The target is an ester cyclase from Actinomycetes, and the binder is a 90-residue minibinder. Structures and binding effects alike come from computational prediction; nothing here was measured in a laboratory.

Target sequence: MTDDHAVEQANAEITRRWFTGGWTTDPDMADDVFSPQFRTNGLLVGVRGPLETVRRRLAAFPDLETEIEDLISAADKVVVRVRWTGTQTGDYSGVPAGGKRVEVRVMSIWRFAEGKVVDNWTIQDQFSLLQQTGYLSQDLTTAQGRRYAAAD

Starting binder sequence, the first parent: GIKLKDLLNDEEKIRAFLKKRGFSDDDIDAVVDVVIDNGMDPEKFAQLSRETPEPLYLFALELLREVDDKEDFKTVAGYVNTLFNLLESV

The predicted pose of the binder on its target:
Amino acid sequence: MTDDHAVEQANAEITRRWFTGGWTTDPDMADDVFSPQFRTNGLLVGVRGPLETVRRRLAAFPDLETEIEDLISAADKVVVRVRWTGTQTGDYSGVPAGGKRVEVRVMSIWRFAEGKVVDNWTIQDQFSLLQQTGYLSQDLTTAQGRRYAAAD
Amino acid sequence: GIKLKDLLNDEEKIRAFLKKRGFSDDDIDAVVDVVIDNGMDPEKFAQLSRETPEPLYLFALELLREVDDKEDFKTVAGYVNTLFNLLESV
């Protein structure tokens, strides 16, 4: 029982350290946190995946801020509810920079094995991001404001 | 507007669509190789191209702006959601 709680606390601490930006001052942190066999939503991405994700975000949103809104560590899993914000001054994942400020919610389940993250099941509210950046219209038409050619 | 089935089943149309939007020849080849036989399948993309599914995601993102009916929009929105969440590892 005590050993289980210690592992849960260690996993939680690793998760907090990653999301609070420890990777910005420790170039080896991704190797310490993630398995070379790390998968996100079933796709094998290894250690490079998480690094590319956070570097893409920071490049597009230099004022990036990330907040853990909730964290639950139980058994070999950590569940996080995360909010990140930034002003888009660089292109981001196919969305041209428009200078808009965004607030993005992410929910993730991390599975640990031997002190490293081996799986991430994650959902980001991508449609909200596309609307906030102006890539999609907020009135639920096409991205350029056209109505659907609906099959009413 | 674009009918999704007409585009995704026509290699020459896919190539033209992607070329017009600045995709590299290598990315176009990779997208076509997957889509013609497998649809918008990110796991097959990774297996065949030995790369991340980013070109497939960017293709889906461009389609989202171009499809002209509600059902195609829903289908492509599903692709965008699924593929984006495979690229965002944390």

### Two hydrophobic positions on helix 6

What happens when F84W + L86I reshapes two apolar side chains on the binder's last helix? Predicted binding stays about level, so the parent sequence remains. Phe84 packs on the target's Gln124 and Gln126; Trp84 keeps Gln126, adds a hydrogen bond to it, and reaches Tyr92 and Ser93. Ile86 still packs on the target's Leu43 but loses Asn41. Binder Tyr57 also loses its packing on Ser93, so gains and losses may roughly cancel.

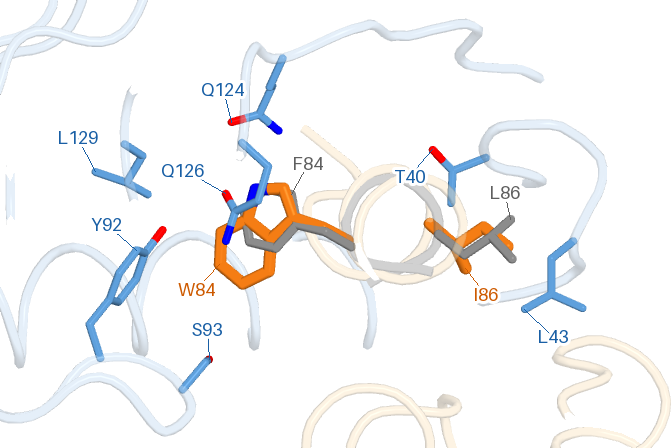
F84W and L86I, with old side chains in gray, new ones in orange and target residues, including Leu43, Ser93 and Gln126, in blue. These views use one predicted model apiece and draw its polar contacts as dashes; the description keeps to bonds found in a majority of the models.

### A charge in place of a ring

Can position 84 take an acid, in L58I + F84E, with a small reshaping on helix 5? The modelled interface holds steady, with no real gain, and the parent is kept. Glu84 swaps ring packing for a hydrogen bond to the target's Gln124 while still touching Gln126. Ile58 packs on Ser93 and Gly94, which Leu58 only grazes. The target's glutamines are polar, which may be why an acid is tolerated here.

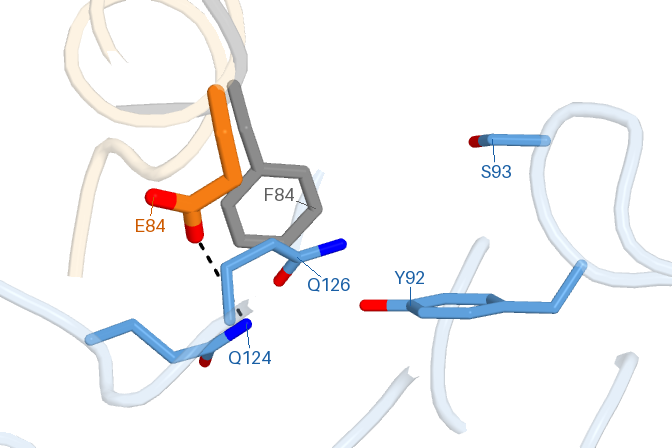
F84E beside the target's Tyr92, Ser93, Gln124 and Gln126.

### The C-terminal loop loses its acid

Does the loop near the binder's C-terminus need its charge, or will E88S + S89Q do? This variant is predicted to diminish binding severely, and the parent stays. Glu88 forms salt bridges with the target's Arg56 and Arg57 and a hydrogen bond to Tyr92; Ser89 packs on Thr40, Gly49 and Pro50. Neither replacement is placed confidently by the model, so new contacts cannot be read. Serine has no charge to offer two arginines, a likely part of the loss.

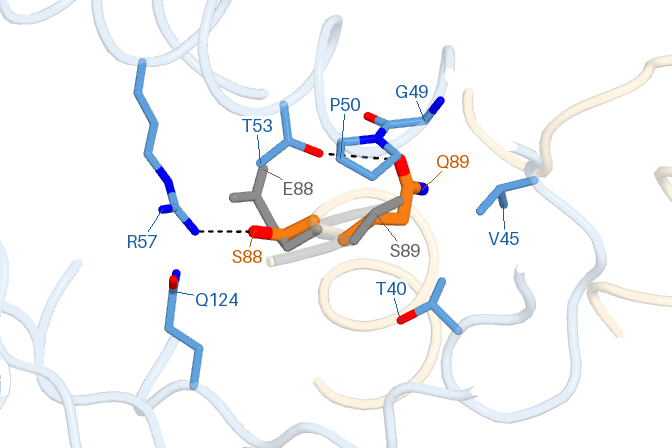
E88S and S89Q near the target's Gly49, Pro50, Thr53 and Arg57.

### A tyrosine at the end of helix 5

Could R65Y + D69V, an aromatic on helix 5 and an apolar residue in the following loop, improve the fit? The modelled interface deteriorates sharply, so neither mutation is kept. Arg65 packs on the target's Tyr135, while Asp69 has only slight contact with Tyr148. With no confident placement for either new residue, the contacts do not explain the drop. Both mutations do remove a charge.

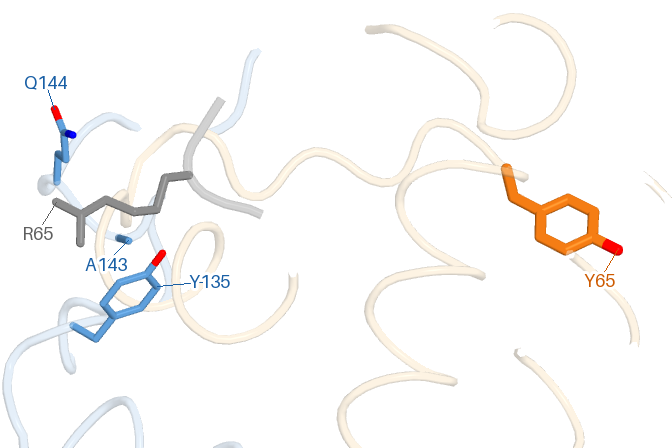
R65Y laid onto the earlier design's pose, near the target's Tyr135, Ala143 and Gln144.

### The same tyrosine with a different partner

What if that tyrosine comes instead with an acid on helix 6, as R65Y + L86E? Binding is again predicted to weaken, plainly though less drastically, and the parent survives. Leu86 packs on the target's Asn41 and Leu43. Neither new side chain has a trustworthy position. A charged glutamate is probably a poor partner for Leu43, but the two effects cannot be separated.

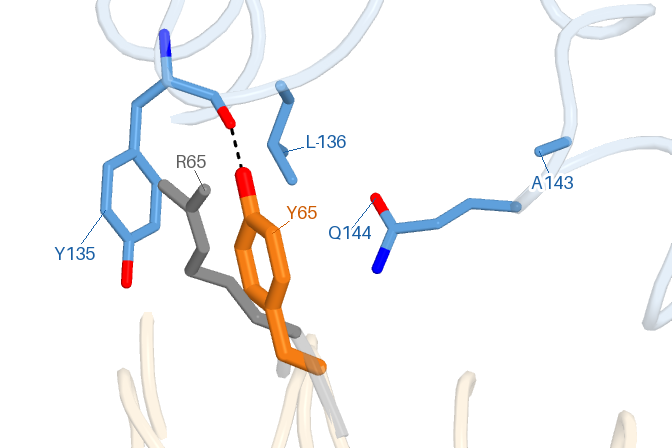
R65Y near the target's Tyr135, Leu136, Ala143 and Gln144.

### Three changes along helix 6 and the tail

How does the interface respond to F73D + N85L + V90F? It is predicted to bind less well, and the parent is retained. Asp73 trades packing on the target's Phe127 for a salt bridge with Arg147. Leu85 packs on Asn41, Thr122 and Ile123 but gives up the side-chain hydrogen bond to Gln124's backbone. Phe90 touches more residues, including Trp18, Phe19 and Trp23, yet loses Phe34. More contacts do not mean a better prediction here; the lost polar bond at position 85 may contribute.

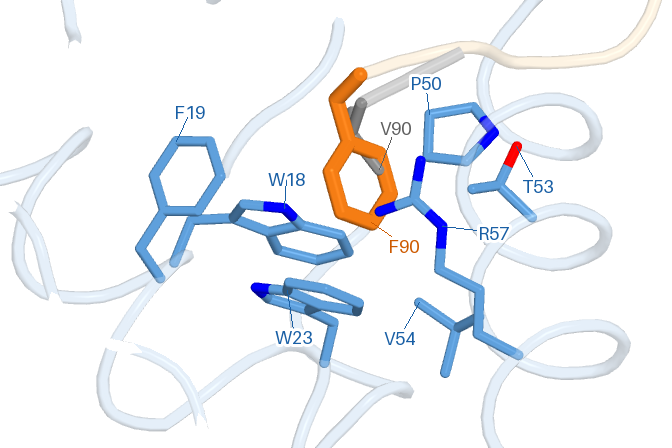
V90F among the target's Trp18, Phe19, Trp23, Pro50 and Thr53.

### Trimming two hydrophobic side chains

Do L63V + F73L, on helices 5 and 6, matter much? Predicted binding is essentially unchanged, and the parent carries on. Position 63 has no steady target contact before or after. Leu73 leaves the target's Phe127 and packs on Leu140 instead. One apolar contact replaces another, which may explain the small effect.

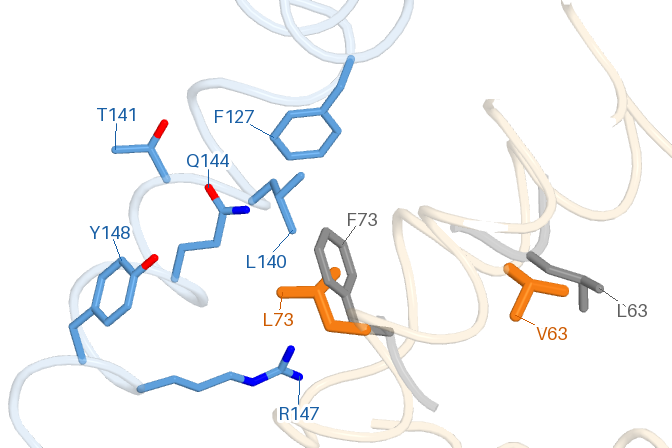
L63V and F73L near the target's Phe127, Leu140 and Arg147.

### Charge, shape and reach

What do R50E + L61M on helix 5 and N81Q on helix 6 do together? This variant is predicted to boost binding, and all three mutations carry forward. Glu50 makes no steady contact yet. Met61 keeps everything Leu61 has: packing on the target's Gly94, Leu130 and Tyr135, plus a backbone hydrogen bond to Tyr135. Gln81 gains a side-chain hydrogen bond to Gln124's backbone, where Asn81 scarcely makes contact. Glutamine's extra length may help, but the three effects are not isolated.

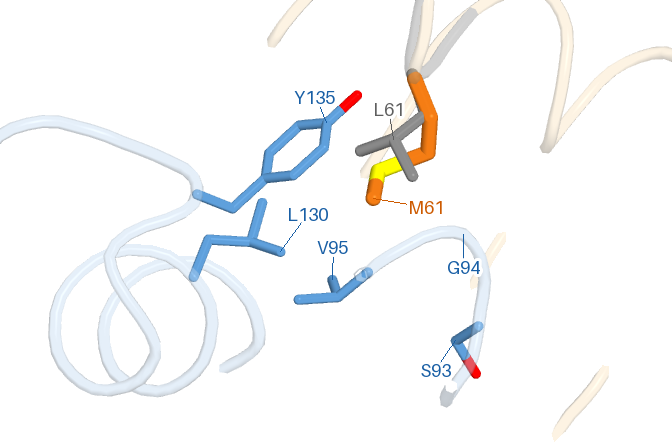
L61M beside the target's Ser93, Gly94, Leu130 and Tyr135.

### Methionine back to leucine

Does the new parent tolerate M61L + F73L, one of them a reversal? Its modelled interface gets worse, so Met61 and Phe73 stay. Leu61 recovers the same listed contacts as Met61, while Leu73 loses the packing on the target's Leu140. Binder Tyr57 also drops its hydrogen bond to Ser93's backbone. The smaller side chain at 73 may fill less space, although F73L was harmless in an earlier pairing, so blame stays uncertain.

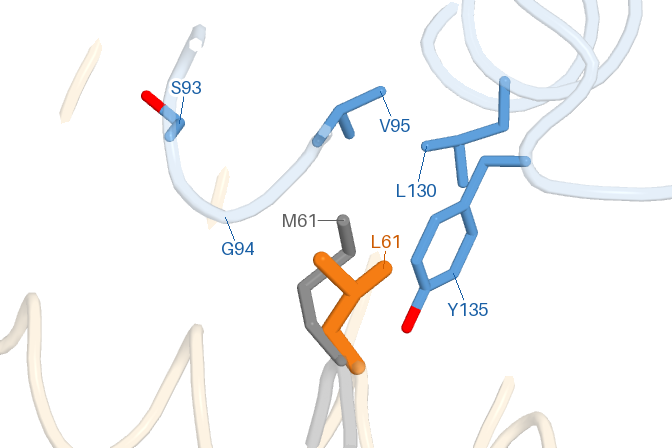
M61L beside the target's Ser93, Gly94, Leu130 and Tyr135.

### Reversing a charge, adding a hydroxyl

What follows from K70E + V80S, both on helix 6? The prediction improves, and both mutations join the parent sequence. Residue 70 has no steady contact in either form, so its role is unclear. Val80 packs on the target's Phe127; Ser80 instead hydrogen-bonds to Gln126, a plausible match of polar with polar. Elsewhere, binder Phe73 now packs on Phe127 and Phe84 on Leu129.

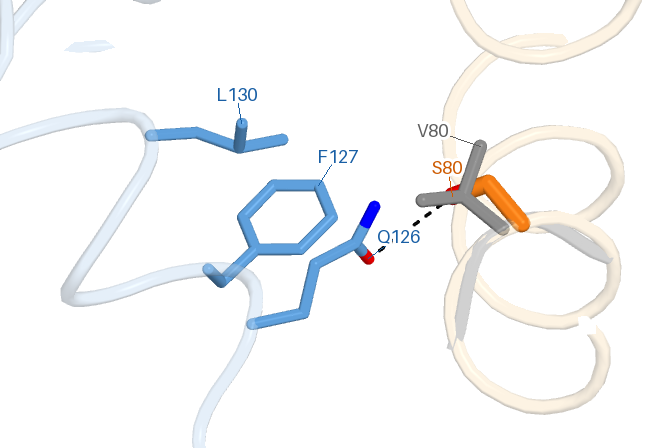
V80S near the target's Gln126, Phe127 and Leu130.

### A shorter acid

If the charge at position 88 stays but the side chain shortens, does D69Y + E88D hold up? Predicted binding falls steeply, and the parent is unchanged. Glu88 has salt bridges with the target's Arg56 and Arg57 and hydrogen bonds to Tyr92 and Ser93. Asp88 keeps only Arg57 among these, adding a hydrogen bond to Gln124. The shorter acid probably cannot satisfy as many partners. Residue 69 makes no steady contact either way, though its share is not ruled out.

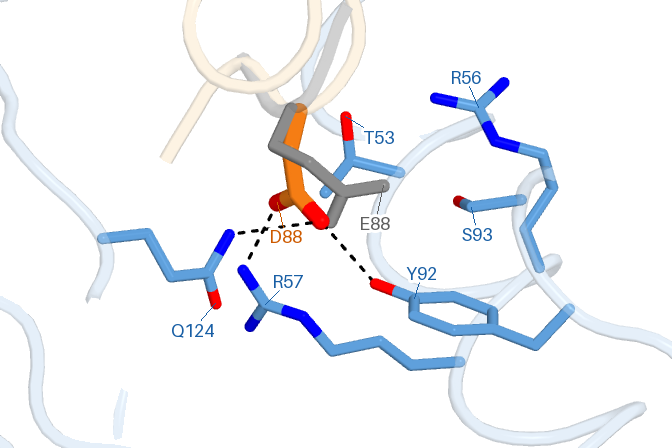
E88D near the target's Arg56, Arg57, Tyr92 and Gln124.

### Two residues facing Leu43

How does P53L + L86M, on helices 5 and 6, change the patch around the target's Leu43? The modelled interface improves, and both mutations are carried forward. Leu53 packs on Leu43 just as Pro53 does; Met86 keeps Leu43 but drops Asn41. The clearer gains lie elsewhere: binder Glu50 now forms a salt bridge with the target's Arg48, and Arg65 hydrogen-bonds to Tyr135's backbone. That new pairing of opposite charges may help.

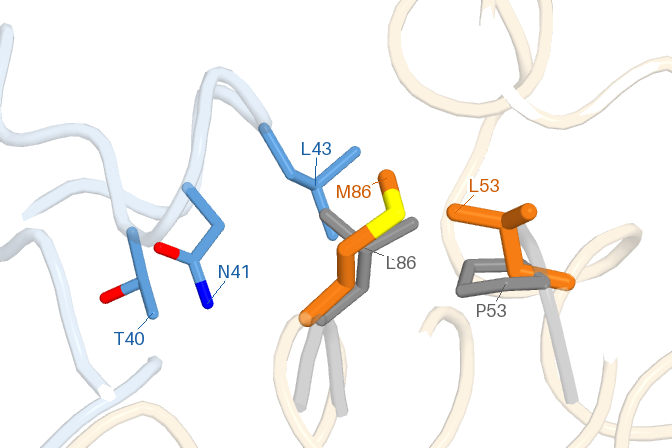
P53L and L86M around the target's Thr40, Asn41 and Leu43.

### A small side chain at position 84

Can the ring at 84 shrink to a small polar group, in L58V + F84T? Binding is predicted to suffer badly, so the parent holds. Phe84 packs on the target's Ser93, Gln124, Gln126 and Leu129; Thr84 retains only Gln126. Val58 gains packing on Gly94, and Ser80 loses its hydrogen bond to Gln126. Threonine is probably too small to cover the ring's surface.

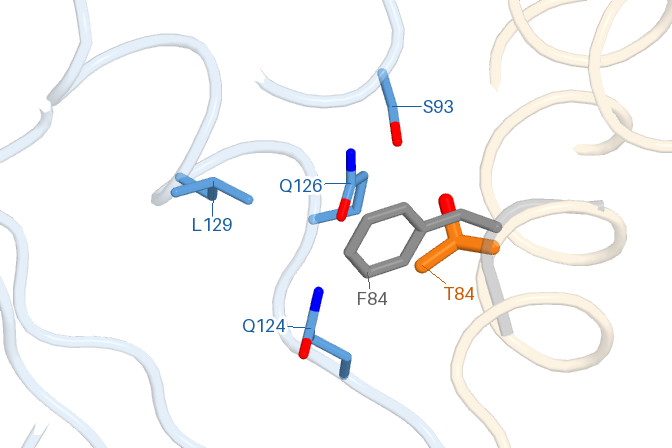
F84T near the target's Ser93, Gln124, Gln126 and Leu129.

### A polar tail

Will F73M + V90Q, on helix 6 and near the C-terminus, suit their pockets? The variant is predicted to bind less well, and is not adopted. Val90 packs on the target's Trp18, Phe34, Pro50 and Thr53; Gln90 hydrogen-bonds to Trp18 and packs on Phe19 instead. Met73 gives up Phe127, Leu140 and Arg146 for Leu136. Polar glutamine is likely a weaker match for this mostly apolar pocket, but the methionine may share the cost.

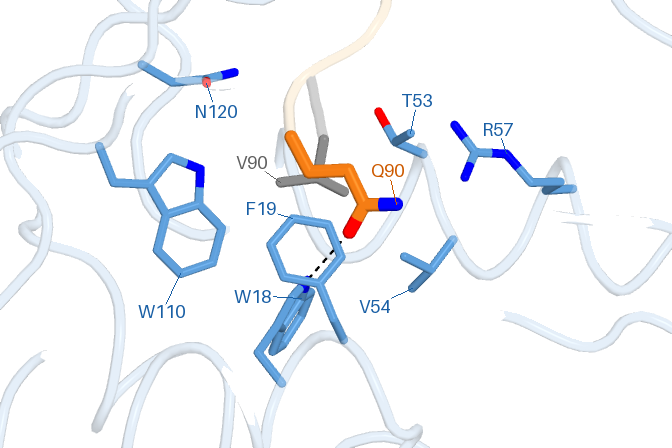
V90Q near the target's Trp18, Phe19, Arg57 and Trp110.

### Proline returns, and a neighbor changes

What becomes of helix 5 under L53P + L64M? The predicted interface deteriorates heavily, and the parent stays in place. Pro53 still packs on the target's Leu43, but the Glu50–Arg48 salt bridge disappears. Leu64 packs on Phe127 and Leu136 and makes a backbone hydrogen bond to Arg146; Met64 only skims Leu130 and Leu136. Both residues at 64 are apolar, so polarity does not explain the loss, and the mutations' shares remain unknown.

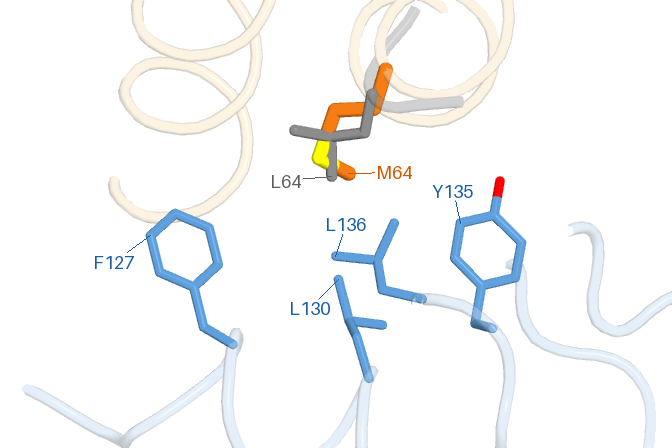
L64M near the target's Phe127, Leu130, Tyr135 and Leu136.

### Ring, loop and helix together

Can the interface absorb Y57H on helix 5, V67A in the loop and F84M on helix 6? Predicted binding drops by a large margin, leaving the parent as it was. His57 keeps a hydrogen bond to the target's Ser93 but loses its packing there and its bond to Gln126. Ala67 loses the backbone hydrogen bond to Arg146. Met84 keeps Ser93 and Gln126 but not Gln124 or Leu129. Replacing two aromatic side chains may cost packing, though no single mutation can be blamed.

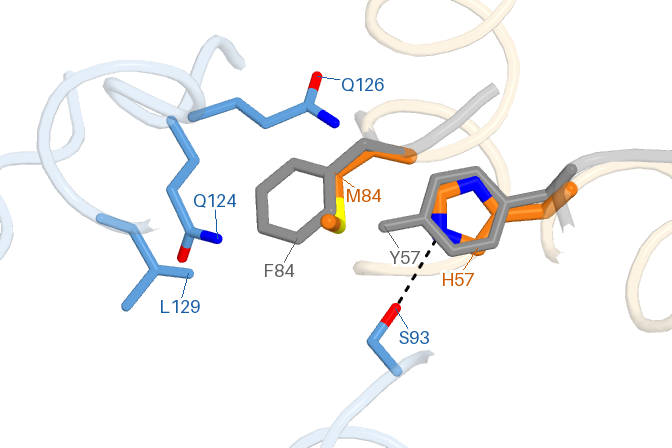
Y57H and F84M near the target's Ser93, Gln124, Gln126 and Leu129.

### Polar groups and a proline

What if M61Q + E66P on helix 5 meet F73H on helix 6? The outlook is much worse, and the parent stands. Met61 packs on the target's Gly94, Leu130 and Tyr135, Glu66 pairs with Arg147, and Phe73 packs on Phe127, Leu140 and Arg146. The model places none of the replacements confidently. Proline cannot supply Glu66's charge, one plausible contributor among three.

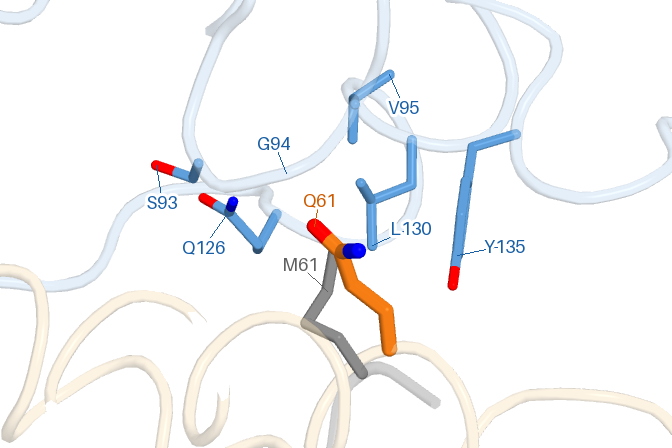
M61Q near the target's Gly94, Gln126, Leu130 and Tyr135.

### The design that remains

The overall best is the parent with R50E, P53L, L61M, K70E, V80S, N81Q and L86M, predicted to bind far better than the starting design.

Final binder sequence: GIKLKDLLNDEEKIRAFLKKRGFSDDDIDAVVDVVIDNGMDPEKFAQLSEETLEPLYLFAMELLREVDDEEDFKTVAGYSQTLFNMLESV

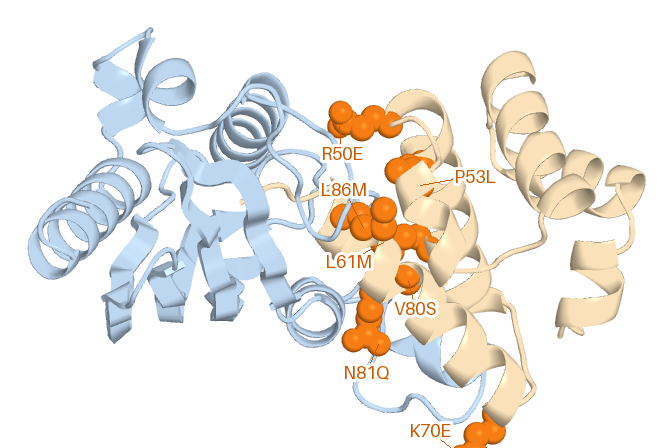
The whole final complex, with the target pale blue, the binder pale orange and side chains that differ from the start as orange spheres.

### What this target wants from a binder

The predictions favor a glutamate at position 88, facing the target's Arg56 and Arg57: both serine and the shorter aspartate appear in much weaker variants. Nearby, Val90 suits a mostly apolar pocket; phenylalanine and glutamine there both came with losses, always alongside other mutations.

On helix 6, Phe73 is the safest choice beside Phe127 and Leu140, since no replacement improved the prediction. Position 84 favors a side chain with reach: tryptophan and glutamate were tolerated early, while threonine and methionine came in much weaker variants. Polar Ser80 and Gln81 suit the glutamine-lined strand.

On helix 5, apolar residues at 53, 61 and 64 suit Leu43, Leu130 and Leu136, with Met61 and Leu64 favored. Glu50 and Glu66 can pair with Arg48 and Arg147, while Arg65 looks better kept than replaced by tyrosine. Avoid removing well-paired charges or shrinking buried rings, and do not count contacts alone. Most mutations were tested in company, so these remain leanings rather than rules.